Side-chain chemistry at a nanobody interface with an HTH arsR-type domain-containing protein

The site on this HTH arsR-type domain-containing protein posed a problem of mixed chemistry. Leucines lay close to charged residues on its helices, while its strands and loops mingled acids, amides and aromatic rings. A binder had to cover nonpolar surface without depriving the neighbouring polar groups of partners. All structures and outcomes described here were computed, and experiments might show different effects on binding.

Target sequence: MINQVDFFKCLSDQTRLNILKLVLNKQNICVCELTEQLELSQPKISRHLALLRTHGVLLDERKGQWVYYSLNPDLPVWALDILKVIENDESETRIKQQDQLFITTTCCD

Starting nanobody sequence: EVQLVESGGGLVQTGDSLRLSCAASGSKIRYADMAWFRQAPGKQRELVARVNILDTTEYADFAKVRFTISRDTAKQTVYLQMSSLRPEDTAVYYCAVSLLGYDYWGQGTQVTVSS

Backbone model:
């Protein structure tokens, strides 16, 4: 179970916050989609994903040659509530408005 | 593997209400984003409503006033409550689930709204 200090450390980076917002808009997002949407290098994205996975904020699943990430639903209720507040933050509404759920999975080919 | 079973479709009259249900088996939908889509003859499939793992909902513009998505995680079921139905709501309604890198679709349930 993640403690509060470690959870806030996971959130204390703009790249990780952007990753989390994208995962909340589309569960089961592929690393190539993250690099494309955030316009960052794959090594940088992968480092942040590794930190989030190691602390149990994200889960990963390998499907063939691709790795997909989703929010860990077994996070404590206080952590899920914090993420809900962040998801609803209107100061970053552009990120929240661009996604269309269940439109084709476009993992990089 | 996730199997999705829609129910609650049928023939109704303009102004009626209808509640669609989608039961998921072989998975825990608490860990999934869930949605309803619809497809009318000759048209593209379109989002009606979605609910994510945090219970945040999103609606298409045509659905915002008349339709409500909800879920019951204990029953692993998502619902679409439709009210004030109109003939233009006639379509096959599909349940969809996104879980762990896969998208799952039900076979659909027909909703027909007569004048």

Residues were numbered sequentially along each chain, not by an antibody scheme. In the starting model, binder Leu54 in CDR2 lay among target Leu24, Leu80, Leu83 and Lys84, while CDR1 reached target Pro73 and Asp74, and CDR3 met target Asn28 and Phe102. Each variant was made from, and compared with, the best design so far, called the reference.

The variant p.Ile53Leu/p.Ala96Phe/p.Gly101Gln ranked lower than the starting design. Binder Ile53 had touched target Pro73, Ala96 had rested against target Phe102, and the backbone of Gly101 had hydrogen-bonded to target Asn28. Enlarging two small residues might have crowded the interface, but the variant could not be placed reliably and no single edit could be blamed.

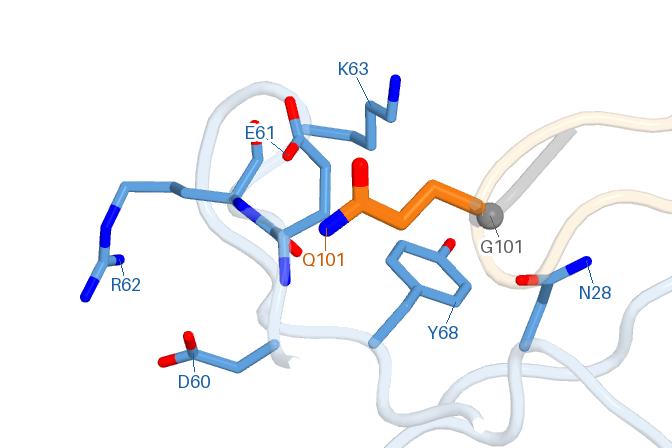
The p.Gly101Gln edit overlaid on the earlier pose near target Asn28, Glu61 and Lys63, with the old side chain in gray, the new in orange and target residues in blue. Each close-up shows one of several predicted models, with close polar atoms joined by dashes; only those that persist from model to model count as bonds in the text.

With p.Asp33Tyr/p.Asn52Arg/p.Leu100Met, the design underperformed in silico. Binder Asp33 had contacted target Gln27 and Phe102, Asn52 had hydrogen-bonded to target Glu87, and Leu100 had met target Asn28 and Glu61. Arginine could in principle pair with a glutamate, although it is much longer than asparagine. The modelled arrangement was too uncertain to test that idea or separate the edits.

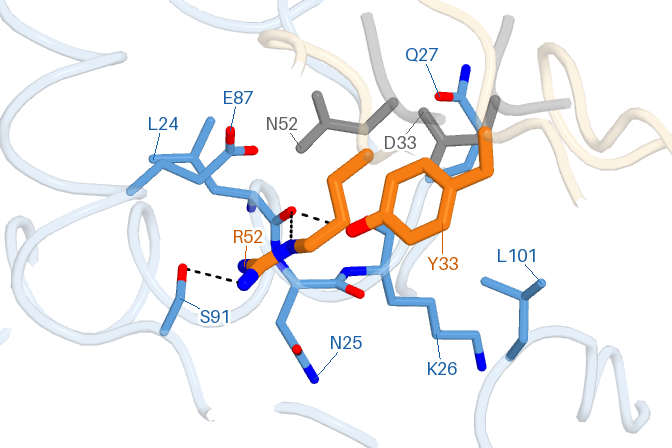
The p.Asp33Tyr/p.Asn52Arg edits with target Leu24, Gln27 and Glu87.

The combination p.Leu54Ile/p.Leu99Asp/p.Gly101Leu was expected to hurt binding. It moved the branch point of the binder side chain nestled among the target's helical leucines, put a charge at position 99, which had only grazed target Asn28, and again enlarged Gly101. No dependable complex emerged, so the cause remained open and the starting design stayed the reference.

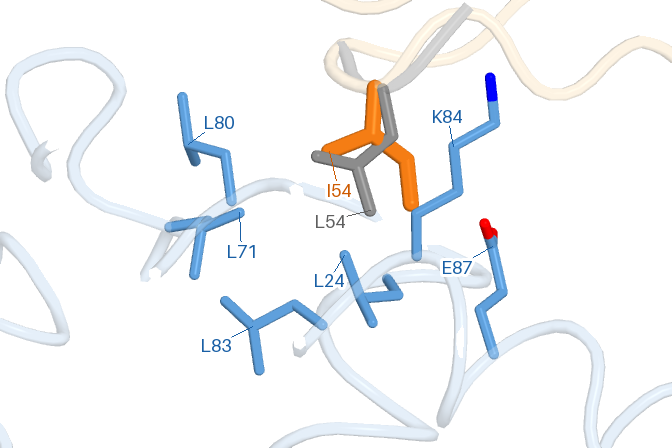
The p.Leu54Ile edit overlaid on the earlier pose among target Leu24, Leu80, Leu83 and Lys84.

The single edit p.Glu58Arg outperformed the reference in silico. In CDR2, binder Glu58 had made only marginal contact with target Asp99, a like charge, whereas Arg58 hydrogen-bonded to target Asn25. Replacing an acid with a long hydrogen-bond donor plausibly suited this acidic neighbourhood. Arg58 was carried forward, and several loop contacts differed in the new reference model.

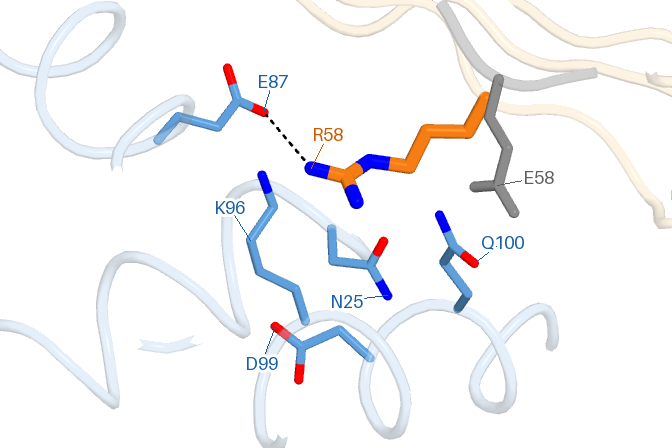
The p.Glu58Arg edit with target Asn25, Glu87 and Asp99.

The variant p.Lys28Tyr/p.Ile53Ser/p.Tyr102Leu ranked far lower. Binder Lys28 had lacked a stable partner, but Ile53 now lay against target Leu71, and Tyr102 both touched and hydrogen-bonded to target Glu61. Serine offered less nonpolar surface, and leucine had no side-chain donor. Either loss could have mattered, though the variant's position on the target was unresolved.

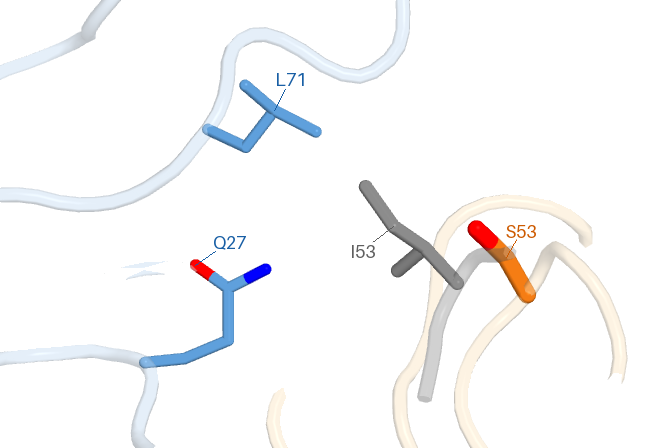
The p.Ile53Ser edit overlaid on the earlier pose near target Gln27 and Leu71.

The edit p.Leu100Phe left the ranking essentially unchanged. This CDR3 residue exchanged contact with target Pro73 for contact with target Leu59. Binder Arg50 gained contact with target Leu101, while binder Thr56 lost a hydrogen bond to target Lys84. The gains and losses apparently cancelled, and the edit was not retained.

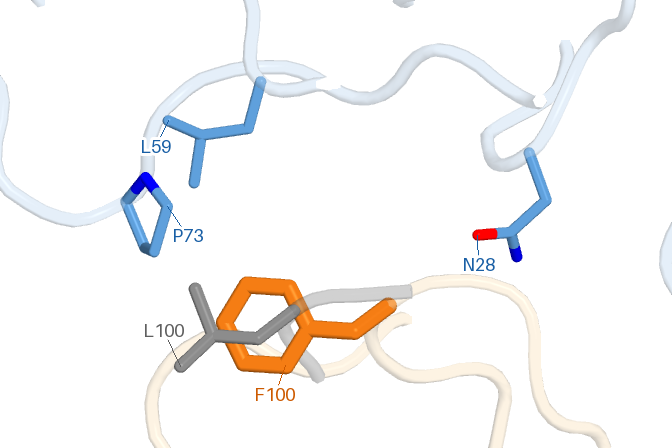
The p.Leu100Phe edit with target Asn28, Leu59 and Pro73.

For p.Ser98Ala, the computed outcome was about level with the reference. Binder Ser98 had only brushed target Gln27 and Asn28. Alanine settled against target Phe102, and binder Leu100 reached target Leu59. The hydroxyl seemed dispensable here, but the added nonpolar contact brought no advantage, so serine stayed.

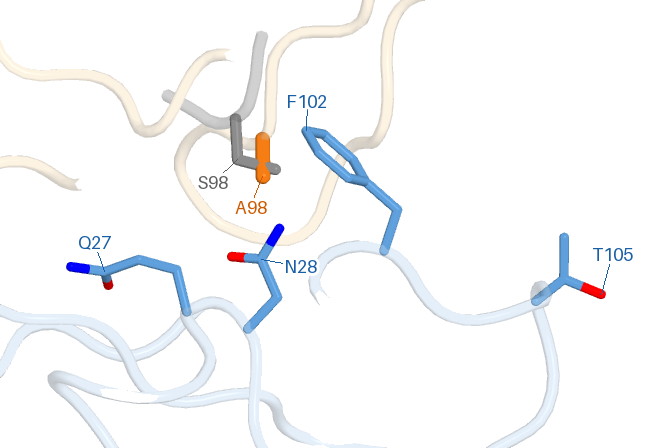
The p.Ser98Ala edit with target Gln27, Asn28 and Phe102.

The variant p.Gly101Ala ranked neither higher nor lower. Alanine preserved the binder's backbone hydrogen bonds to target Asn28 and Lys63 and added contact with target Glu61. The position evidently had room for a methyl group, probably because its main chain did the work. Glycine was kept.

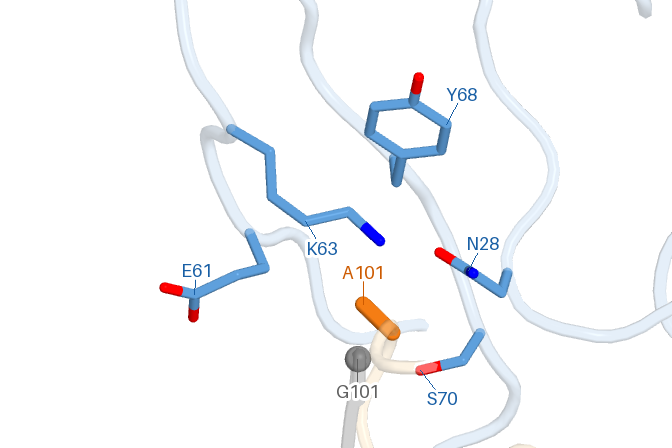
The p.Gly101Ala edit with target Asn28, Glu61 and Lys63.

Lengthening a CDR3 acid through p.Asp103Glu made no appreciable difference in silico. Binder Asp103 had hydrogen-bonded to target Asn28. Glutamate instead lay against target Phe102 and Ile103 and bonded to the backbone of target Ile103 and Thr104. One set of partners appeared simply to replace another, and the reference stood.

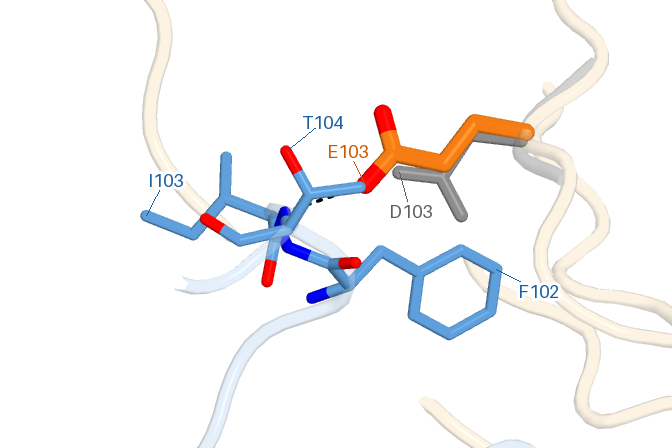
The p.Asp103Glu edit near target Phe102, Ile103 and Thr104, with the old binder overlaid on the new pose.

The edit p.Leu54Gln was expected to hurt binding severely. Binder Leu54 had occupied the patch formed by target Leu24, Leu80, Leu83 and Lys84, and its backbone had bonded to Lys84. The glutamine variant had no trustworthy placement. Burying an amide among leucines would cost hydration with little in return, which suggested that this position needed a nonpolar side chain.

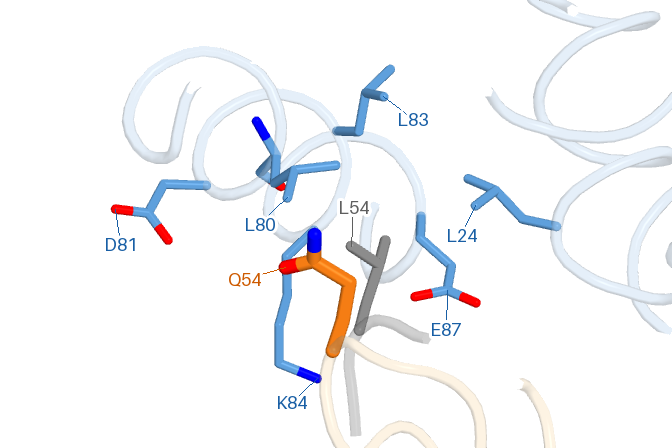
The p.Leu54Gln edit overlaid on the earlier pose among target Leu24, Leu80, Leu83 and Lys84.

With p.Asp33Phe, the design ranked higher. In CDR1, binder Asp33 had touched only target Gln27, whereas the ring spread across target Leu24, Asn25, Lys26, Gln27 and Phe102. This broad cover apparently outweighed the loss of hydrogen bonds from binder Arg50 to the target Asn25 backbone and from binder Thr56 to target Lys84. Phe33 entered the reference. Tyrosine here had earlier accompanied two other edits, so that poor result had not been a test of an aromatic ring alone.

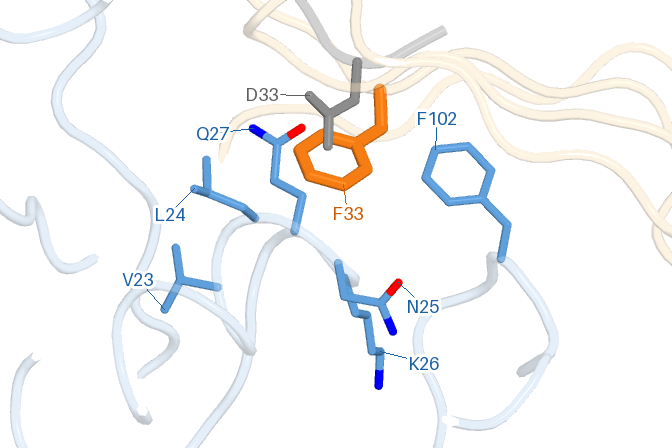
The p.Asp33Phe edit with target Leu24, Asn25, Lys26, Gln27 and Phe102.

The variant p.Phe33Asn underperformed this reference in silico. Contact at binder position 33 shrank back to target Gln27, and a new salt bridge between binder Arg30 and target Asp74 did not compensate. Because asparagine resembles aspartate without its charge, the benefit of phenylalanine probably came from its size and nonpolar face rather than from charge removal alone. Phe33 remained.

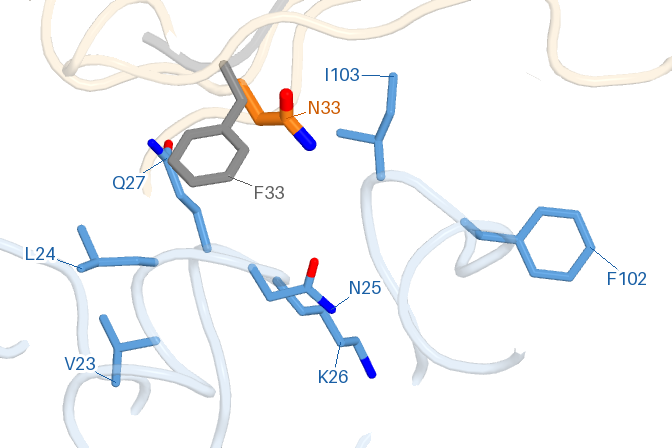
The p.Phe33Asn edit with target Leu24, Gln27 and Phe102.

The combination p.Ile53Gln/p.Leu99Val/p.Leu100Phe was expected to help binding. Binder position 53 traded contact with target Pro73 for a hydrogen bond to target Ser70, while Val99, like the leucine before it, hardly engaged the target. Binder Leu100 had been peripheral in this reference, but Phe100 lay across target strand residues Leu59, Asp60, Glu61, Tyr68, Tyr69 and Ser70. Binder Lys28 formed a salt bridge with target Glu61, and binder Arg30 engaged target Pro73 and Asp74, although binder Leu54 lost its backbone bond to target Lys84. All three edits were carried forward. Since Phe100 alone had been neutral in an earlier background, any benefit from it probably depended on the surrounding residues, and no one edit could take the credit.

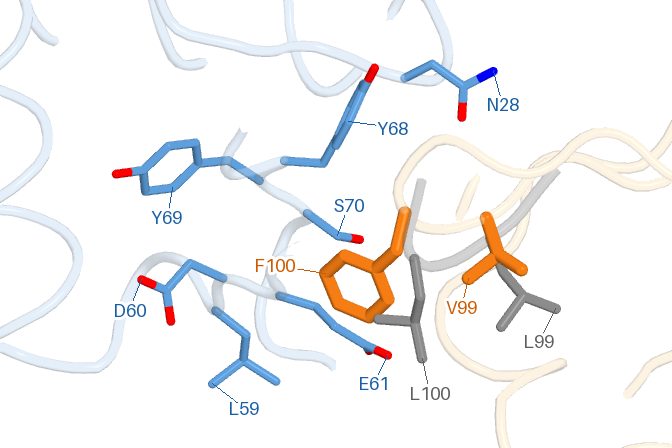
The p.Leu99Val/p.Leu100Phe edits near target Asn28, Leu59, Glu61 and Tyr68, with the old binder overlaid on the new pose.

The variant p.Val99Ser/p.Gly101Arg/p.Tyr102Arg ranked far lower. Binder Ser99 made a backbone bond to target Asn28, and Arg101 formed a salt bridge with target Glu61 while keeping the backbone bond to target Lys63. However, position 101 lost its bond to Asn28, and Arg102 gave up the tyrosine's contact with Lys63. In CDR1, binder Lys28 lost target Glu61, Arg30 left target Pro73, and Tyr31 lost target Leu59 while gaining Leu80. Binder Leu54 regained its backbone bond to target Lys84. The new salt bridge seemed to displace an existing one within a wider rearrangement, though the edits could not be judged separately. None was kept.

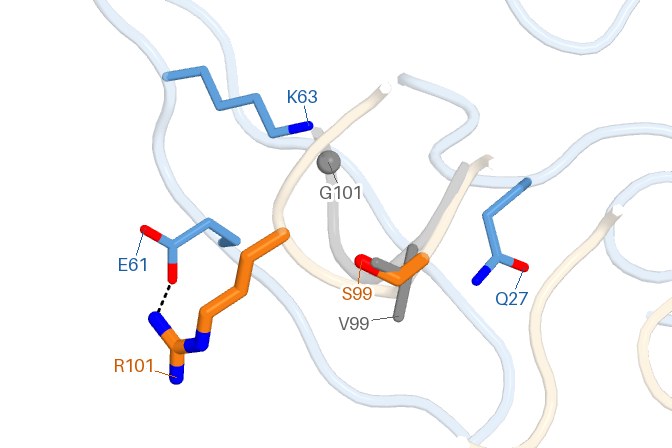
The p.Val99Ser/p.Gly101Arg edits near target Gln27, Glu61 and Lys63, with the old binder overlaid on the new pose.

Shortening a CDR2 amide through p.Gln53Asn gave a variant that underperformed by a wide margin in silico. Binder Asn53 lost the hydrogen bond to target Ser70 and merely skimmed target Leu24, Gln27 and Leu71. The backbone bond from binder Tyr31 to Ser70 also disappeared, as did the contacts of binder Arg30 with target Pro73 and binder Phe100 with target Tyr69. The Leu54 backbone bond to target Lys84 returned, again without rescuing the design. Glutamine's extra methylene probably supplied the reach needed to hold these loops against the target, and Gln53 stayed.

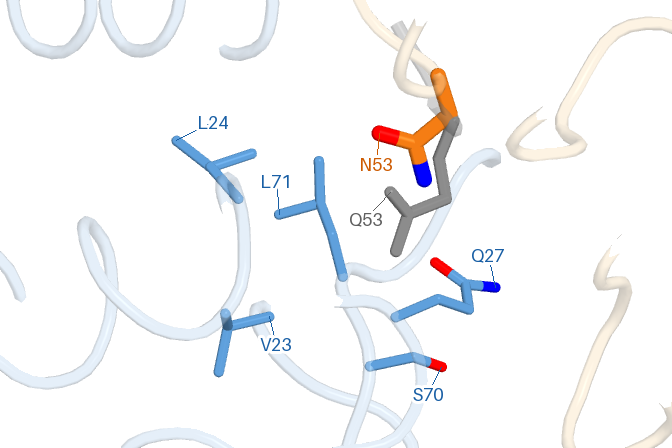
The p.Gln53Asn edit with target Leu24, Gln27, Ser70 and Leu71.

The edit p.Tyr31Met ranked higher and was adopted. Binder Met31 kept the tyrosine's contacts with target Leu59 and Pro73 and its backbone bond to target Ser70, so its own contacts did not explain the gain. New hydrogen bonds appeared elsewhere, from binder Arg30 to the target Pro73 backbone, binder Gln53 to the target Val23 backbone, and the binder Val99 backbone to target Asn28. A slimmer, more flexible side chain may have let the loops settle closer.

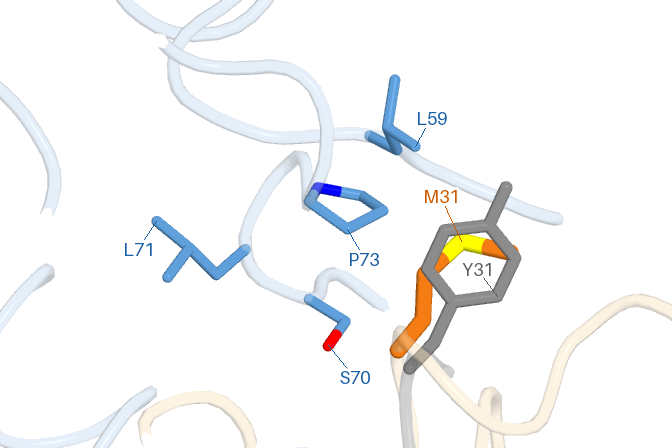
The p.Tyr31Met edit with target Leu59, Ser70, Leu71 and Pro73.

The best design overall was therefore p.Tyr31Met/p.Asp33Phe/p.Ile53Gln/p.Glu58Arg/p.Leu99Val/p.Leu100Phe. It ranked far higher than the start, and its interface was predicted with confidence, although the bond from binder Arg58 to target Asn25 was no longer evident.

Final nanobody sequence: EVQLVESGGGLVQTGDSLRLSCAASGSKIRMAFMAWFRQAPGKQRELVARVNQLDTTRYADFAKVRFTISRDTAKQTVYLQMSSLRPEDTAVYYCAVSVFGYDYWGQGTQVTVSS

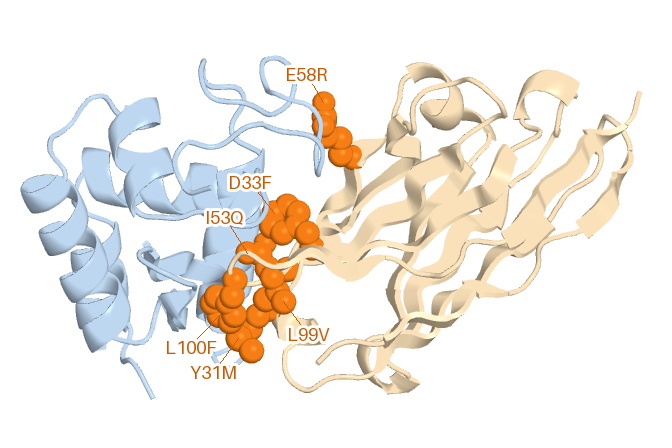
The whole final complex, with the target in pale blue, the binder in pale orange and side chains that differ from the start as orange spheres.

Taken together, the predictions favored nonpolar side chains on distinct patches, linked by polar groups of suitable reach. They favored leucine at binder position 54 for the target's helical leucines, phenylalanine at 33 for target Leu24 through Gln27, and methionine at 31 for target Leu59 and Pro73. Phenylalanine at 100 covered the target strands, but was favored only in combination. Glutamine at 53 reached target Ser70, and arginine was preferred to glutamate at 58. The final model also paired binder Lys28 and Arg30 with target Glu61 and Asp74, bonded binder Asn52 and Thr56 to target Glu87, and surrounded target Phe102 with binder Phe37, Ala96, Ser98 and Trp105. Glycine or alanine at 101 preserved the backbone bonds to target Asn28 and Lys63, whereas larger residues there appeared only in lower-ranked combinations. The predictions argued against a polar amide at 54, a small polar residue at 33, a shortened amide at 53, and new charges that came at the expense of established contacts.